# Substitutions in an antibody Fv against excisionase

Our target was excisionase from Burkholderiales: MSKRVKLLDWAERHFDPVPSLWTLRRLVRDGKIEPKPVKVGKCYYVQEDARPIDHNQRQTLLDRVRARKAA

We began with this Fv, numbered sequentially along each chain: VH: EVQLVESGGGLVQPGGSLRLSCAASGFTFSTYKMHWVRQAPGKGLEWVSAINSSGSRTYYADSVKGRFTISRDNSKNTLYLQMNSLRAEDTAVYYCARELQFGNILPGGLDVWGQGTLVTVSS VL: DIQMTQSPSSLSASVGDRVTITCQASQDVYKNLNWYQQKPGKAPKLLIYDATTLHTGVPSRFSGSGSGTDFTFTISSLQPEDIATYYCQQGFSRLWTFGQGTKVEIK

The predicted pose of the binder on its target:
Amino acid sequence: MSKRVKLLDWAERHFDPVPSLWTLRRLVRDGKIEPKPVKVGKCYYVQEDARPIDHNQRQTLLDRVRARKAA
Amino acid sequence: EVQLVESGGGLVQPGGSLRLSCAASGFTFSTYKMHWVRQAPGKGLEWVSAINSSGSRTYYADSVKGRFTISRDNSKNTLYLQMNSLRAEDTAVYYCARELQFGNILPGGLDVWGQGTLVTVSS
Amino acid sequence: DIQMTQSPSSLSASVGDRVTITCQASQDVYKNLNWYQQKPGKAPKLLIYDATTLHTGVPSRFSGSGSGTDFTFTISSLQPEDIATYYCQQGFSRLWTFGQGTKVEIK
């Protein structure tokens, strides 16, 4: 089920502390949330299973941890 | 060393109150979401409550909502659980636990647990 | 609440056996599923998060798979130190829930 929620509601599940709405909108514009959020009117809507991504490594945070072996 | 140490457990009568504490050390406590999880003797794990890093958002299992209050004091690196109107079914070992995170990103899971403190609710 | 049902409730296996535990969610939790190990008298230990990712320091004989509602935890070759109770836990909703646990014993 591909349910969408408002950007801030999504962010509360994925960040602590939660970035400001201005910062979250910048993350959307910069393509740092995958799948890409959809703009409806003035609001962004995000799939419930969307993940923040790290552009420098082109992977999710979790993928980065998997690639880095524990010492 | 990352460490969580619970205290404040004991014997209490039904209807009584008890406050649990969890002292954190070895990490930046103020940036982590924290949880309470309990385990009745011989039973499985039951999630109880969670609090975000600032303390501005709290969450409770239906079984404790209205009776228990989670809180934190980031200046003292301490998590609390105020338990009121205690019942026999609240008898359990209570664990505090830290939610895994990388920076401010929350991948899920509880990566650090305390040793637990026993709460017994009995007449 | 999202209910988590583990199967089996207990099992006995020999050292070296492949052990499989399943976990079923009452609704879609996507990949928000964690596995924990708890030895008698000890606090639980995180083994796997995000359904498939091994936590730091966890031996590679442990693995997880699945998404949505059906998840599997596997020990590829059971060792004596793996005697424990294993729990799945969904972390999708604001109200986290655990499975009832699976006790693993050596024959």

Every structure, and every verdict on whether binding rose, fell or held, was computed rather than measured.

## VH p.Ser53Gln

With VH p.Ser53Gln, the complex was predicted to form far less readily than with the starting design, our incumbent. This CDR-H2 serine had hydrogen-bonded to target Asp16 through both backbone and side chain. The mutant could not be placed reliably, so we can only suspect that glutamine was too long.

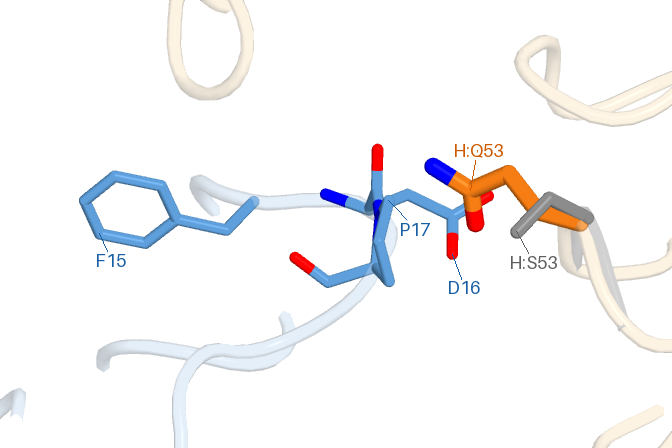
VH p.Ser53Gln is overlaid on the earlier pose, old side chain gray and new orange, with target Phe15, Asp16 and Pro17 in blue. Dashes in these pictures mark polar contacts in a single prediction; the text follows the consensus of the predictions, so the two can differ.

## VH p.Gln101Lys

Predicted binding under VH p.Gln101Lys, in CDR-H3, was roughly preserved. Glutamine had only grazed target Asp16, and lysine, despite its complementary charge, found no lasting partner. We kept the incumbent.

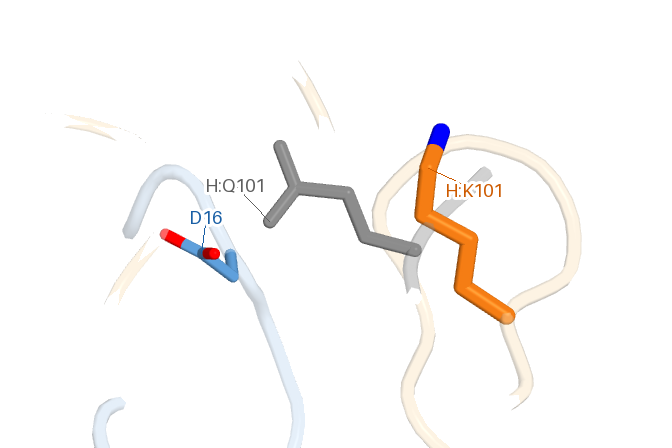
VH p.Gln101Lys is shown with target Asp16.

## VH p.Ser53Arg

The computed effect of VH p.Ser53Arg on binding was a large reduction. Serine's hydrogen bonds to target Asp16 gave way to an uncertain binding mode. Arginine can pair with aspartate, but here size probably mattered more than charge.

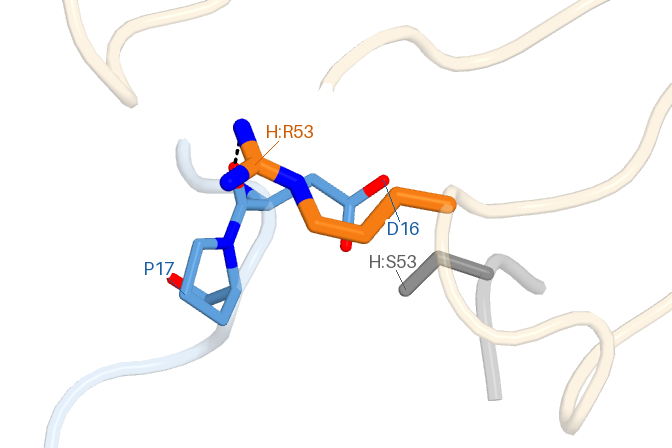
VH p.Ser53Arg appears beside target Asp16 and Pro17.

## VH p.Phe102Tyr and VL p.Tyr49Lys

With VH p.Phe102Tyr and VL p.Tyr49Lys, the complex was expected to form about as readily. The CDR-H3 phenylalanine had rested on target Val65, while the framework tyrosine had brushed target Leu62 and Val65. Neither replacement held a contact, but the Fv shifted and VL Asn32 gained a hydrogen bond to target Arg51, perhaps compensating. The incumbent stayed.

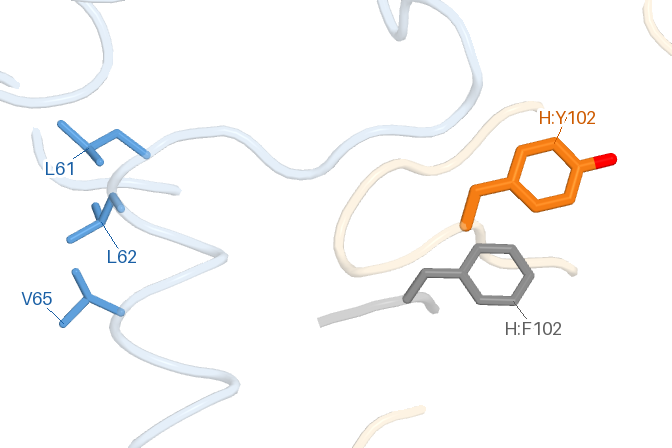
VH p.Phe102Tyr is drawn with target Leu61, Leu62 and Val65.

## VH p.Phe102Leu and VH p.Leu106Met

Modelled binding under VH p.Phe102Leu and p.Leu106Met was severely impaired. In CDR-H3, Phe102 had touched target Val65, and Leu106 had lain against target His14, Phe15 and Asp16, bonding backbone to backbone with that histidine. No dependable pose emerged. Flexible methionine may have fitted less snugly, but we cannot separate the two substitutions.

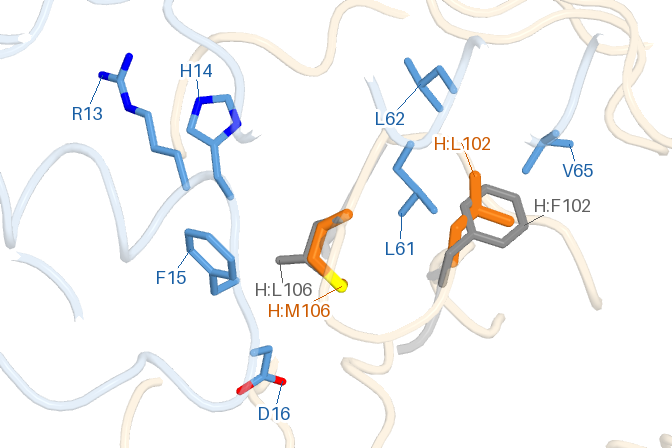
VH p.Leu106Met and p.Phe102Leu are overlaid on the earlier pose, with target Arg13 to Asp16, Leu61, Leu62 and Val65.

## VH p.Ile105Thr

Against the incumbent, the predicted effect of VH p.Ile105Thr was a reduction in binding. This CDR-H3 isoleucine had nestled among target Phe15, Pro52 and Leu61, whereas threonine merely skimmed target His14, Phe15 and Pro52. The shifted pose let VL Asn32 hydrogen-bond to target Arg51, apparently too little to repay the lost hydrophobic packing.

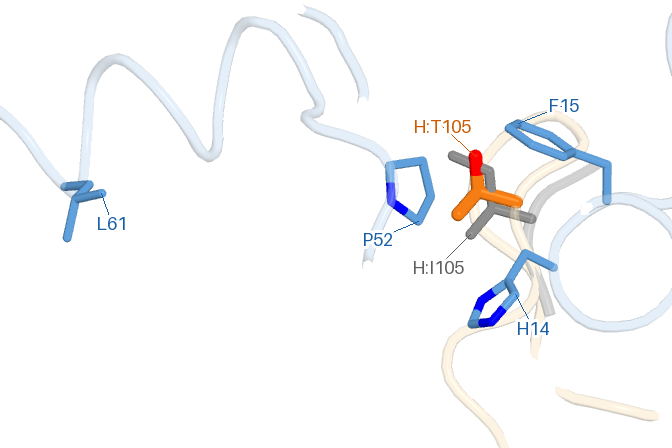
VH p.Ile105Thr appears with target His14, Phe15, Pro52 and Leu61.

## VH p.Ile105Phe and VL p.Lys31Asp

Given VH p.Ile105Phe and VL p.Lys31Asp, the complex was predicted to form far less readily. The model could not settle on an arrangement. The ring may have crowded isoleucine's hydrophobic site, although the charge reversal in CDR-L1, where lysine had lightly touched target Arg51, could also have contributed.

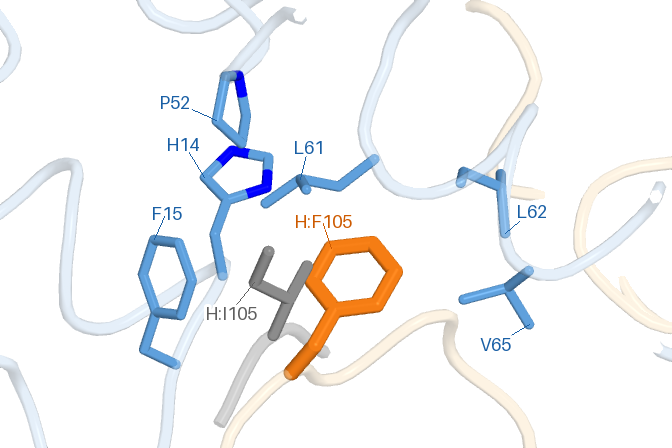
VH p.Ile105Phe is shown with target His14, Phe15, Pro52, Leu61, Leu62 and Val65.

## VH p.Asn52Arg

Computed binding under VH p.Asn52Arg was improved. The CDR-H2 asparagine had scarcely reached target Asp16. In a shifted pose, arginine packed against that aspartate, formed a salt bridge with it and hydrogen-bonded to the backbone of target Glu12 and Phe15. Its reach and positive charge seemed well suited to this oxygen-rich patch, and the mutant became the incumbent.

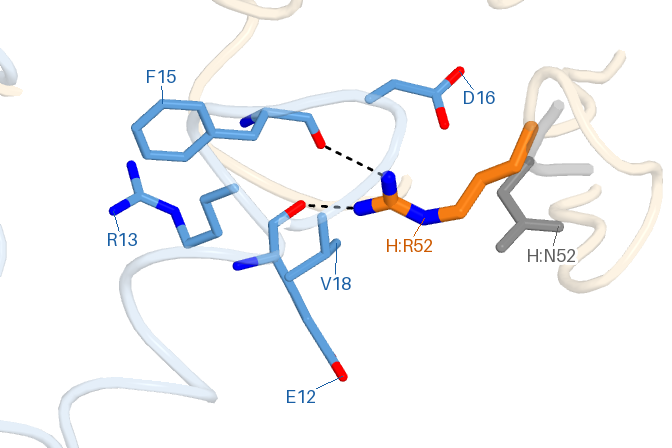
VH p.Asn52Arg is drawn with target Glu12, Arg13, Phe15, Asp16 and Val18.

## VH p.Asn104Met

The modelled effect of VH p.Asn104Met on binding was about neutral. This CDR-H3 residue gave up packing against target Phe15 and a hydrogen bond to the backbone of target Pro17. As the pose moved, methionine leaned on target Pro17 and Pro19, plausibly an even trade. The backbone bond to target Asp16 survived, and we kept asparagine.

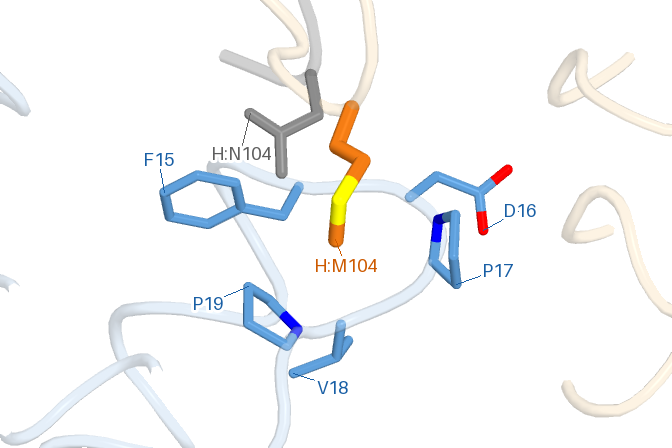
VH p.Asn104Met appears alongside target Phe15 to Pro19.

## VL p.Asp50Glu and VL p.Phe92Gly

With VL p.Asp50Glu and p.Phe92Gly, the complex was expected to form much less readily. In CDR-L2, glutamate kept the salt bridge to target Arg51 and added packing. In CDR-L3, glycine hardly touched target Arg13 and Glu48, where the ring had rested.

The Fv moved, bringing VL Asp28 near the like-charged target Asp49. VL Tyr30 exchanged its hydrogen bond to target Glu48 for other contacts, and CDR-H3 lost some packing against target Phe15 and Pro52. Removing the ring was a plausible cause, though it was never tested alone.

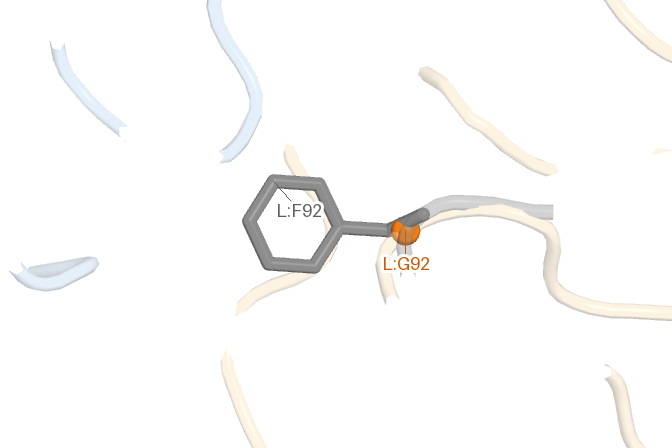
VL p.Phe92Gly is shown with the old binder on the new pose and no target residue near enough to draw.

## VH p.Lys33Leu and VL p.Gly91Ser

Predicted binding under VH p.Lys33Leu and VL p.Gly91Ser was improved. In CDR-H1, lysine's backbone hydrogen bond to target Asp16 was replaced by leucine packing against that residue. In CDR-L3, neither glycine nor serine engaged the target consistently. Closer packing or an indirect effect on the VL loop might have helped, so the credit went to the pair. Both joined VH Arg52 in the incumbent.

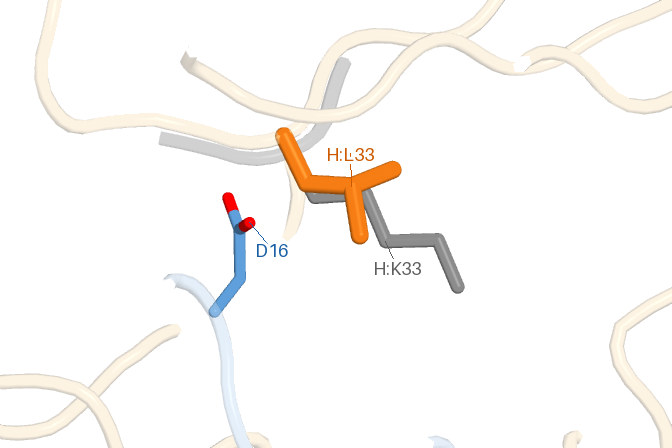
VH p.Lys33Leu appears beside target Asp16.

## VL p.Tyr30Arg and VL p.Asp50Asn

The computed effect of VL p.Tyr30Arg and p.Asp50Asn was a steep reduction in binding. The CDR-L1 tyrosine had hydrogen-bonded to target Glu48 and covered target Glu48 and Asp49. In an altered pose, arginine instead engaged target Ser2 and formed a salt bridge with target Asp49. Meanwhile, asparagine reduced the salt bridge with target Arg51 to a hydrogen bond. The new contacts apparently could not replace the old.

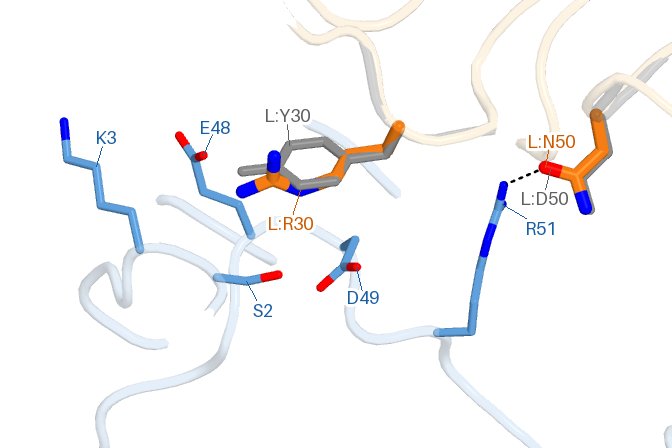
VL p.Tyr30Arg and p.Asp50Asn are superimposed in the new pose, with target Ser2, Lys3, Glu48, Asp49 and Arg51.

## VH p.Arg52Phe

After VH p.Arg52Phe, the complex was predicted to form less readily. The ring lay against target Asp16 and Val18 but could supply neither arginine's salt bridge nor its hydrogen bonds. As the Fv shifted, VH Arg57 and Tyr59 gained contacts with target Glu12, while VH Asn104 lost its bond to target Pro17. Packing alone seemed a poor substitute for arginine's polar contacts.

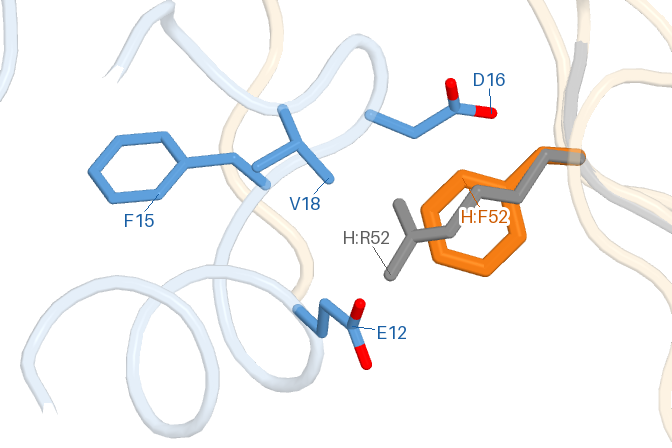
VH p.Arg52Phe is superimposed in the new pose, with target Glu12, Phe15, Asp16 and Val18.

## VH p.Ser53Asn

Modelled binding under VH p.Ser53Asn was greatly impaired. Asparagine kept the backbone hydrogen bond to target Asp16 but replaced the side-chain bond with packing. A new bond from VL Asn32 to target Arg51 did not rescue it. Together with glutamine and arginine, this suggested that the site needed serine's small size and well-placed hydroxyl.

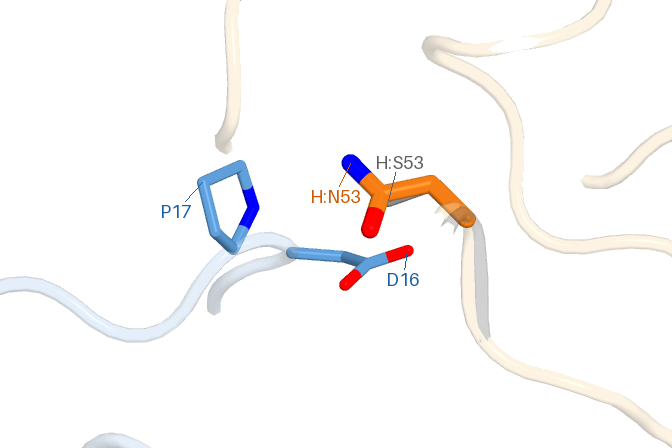
VH p.Ser53Asn is overlaid in the new pose beside target Asp16 and Pro17.

## VH p.Arg57Lys and VH p.Asn104Phe

The expected effect of VH p.Arg57Lys and p.Asn104Phe on binding was roughly neutral. Lysine maintained the CDR-H2 salt bridge to target Glu12. Phenylalanine lost the bond to target Pro17, but packed against target Phe15 and Pro19 and retained the backbone bond to target Asp16. VH Arg52 lost its packing on that aspartate. The conserved charge and backbone bond probably sufficed, and the incumbent stood.

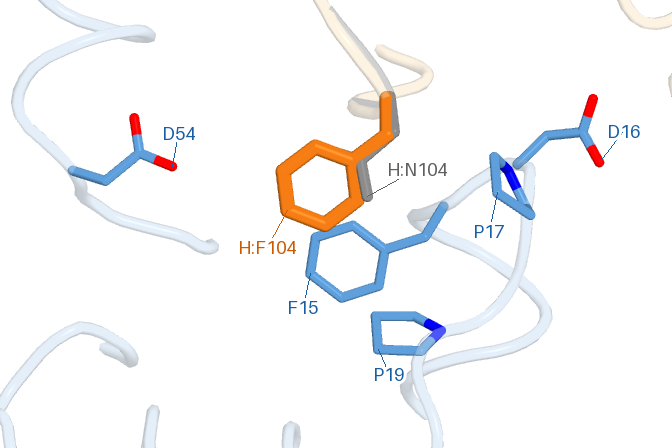
VH p.Asn104Phe is overlaid in the new pose, with target Phe15, Asp16, Pro17, Pro19 and Asp54.

## VH p.Tyr32Asp and VH p.Leu106His

With VH p.Tyr32Asp and p.Leu106His, the complex was computed to form far less readily. The contacts did not explain this. Histidine kept leucine's interactions and added a hydrogen bond to the backbone of target Phe15, while the CDR-H1 aspartate, like tyrosine, only grazed target Asp16. Burying a polar ring or bringing two acids together might have been costly.

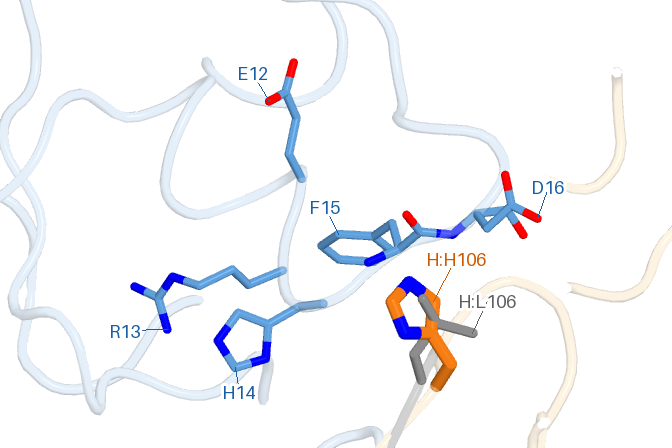
VH p.Leu106His is superimposed in the new pose alongside target Glu12 to Asp16.

## VH p.Ile105Leu

Predicted binding under VH p.Ile105Leu was essentially preserved. The pose shifted, and packing moved from target Phe15 and Pro52 to target Leu61 and Leu62. One hydrophobic contact apparently stood in for another, and we kept isoleucine.

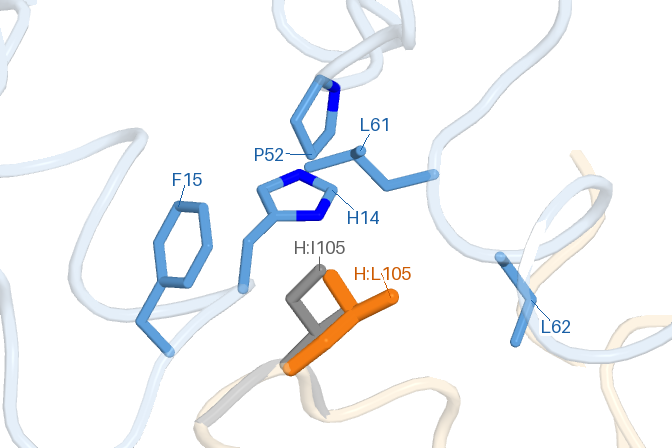
VH p.Ile105Leu is overlaid in the new pose, with target His14, Phe15, Pro52, Leu61 and Leu62.

## VH p.Lys33Leu, VH p.Asn52Arg and VL p.Gly91Ser together

The best design carried these three substitutions and was predicted to bind far better than the start, with moderate confidence in its interface: VH: EVQLVESGGGLVQPGGSLRLSCAASGFTFSTYLMHWVRQAPGKGLEWVSAIRSSGSRTYYADSVKGRFTISRDNSKNTLYLQMNSLRAEDTAVYYCARELQFGNILPGGLDVWGQGTLVTVSS VL: DIQMTQSPSSLSASVGDRVTITCQASQDVYKNLNWYQQKPGKAPKLLIYDATTLHTGVPSRFSGSGSGTDFTFTISSLQPEDIATYYCQQSFSRLWTFGQGTKVEIK

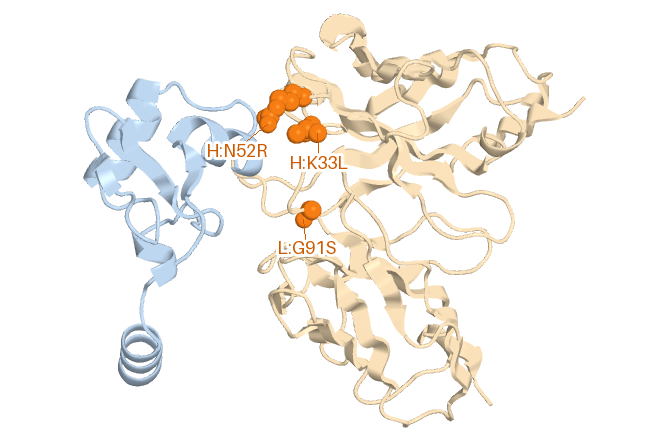
The whole final complex shows the target in pale blue and the binder in pale orange, with side chains changed from the start as orange spheres.

So what did this target want? Around target Asp16, the predictions favored a long, positive arginine at VH 52 and a small, hydrogen-bonding serine at VH 53, along with VH Leu33 paired with VL Ser91. For the target's hydrophobic surface they favored isoleucine or leucine at VH 105, with leucine retained at VH 106. VH 104 accepted different side chains while its backbone bond persisted, and either arginine or lysine at VH 57 served target Glu12.

On the evidence of paired substitutions, the predictions also favored keeping the aromatic VL Tyr30 and Phe92 against target Glu48, and the acidic VL Asp50 opposite target Arg51. They argued against enlarging VH Ser53, trading VH Arg52 for a nonpolar ring, putting a small polar residue at VH 105, or assuming that an opposite charge alone would help.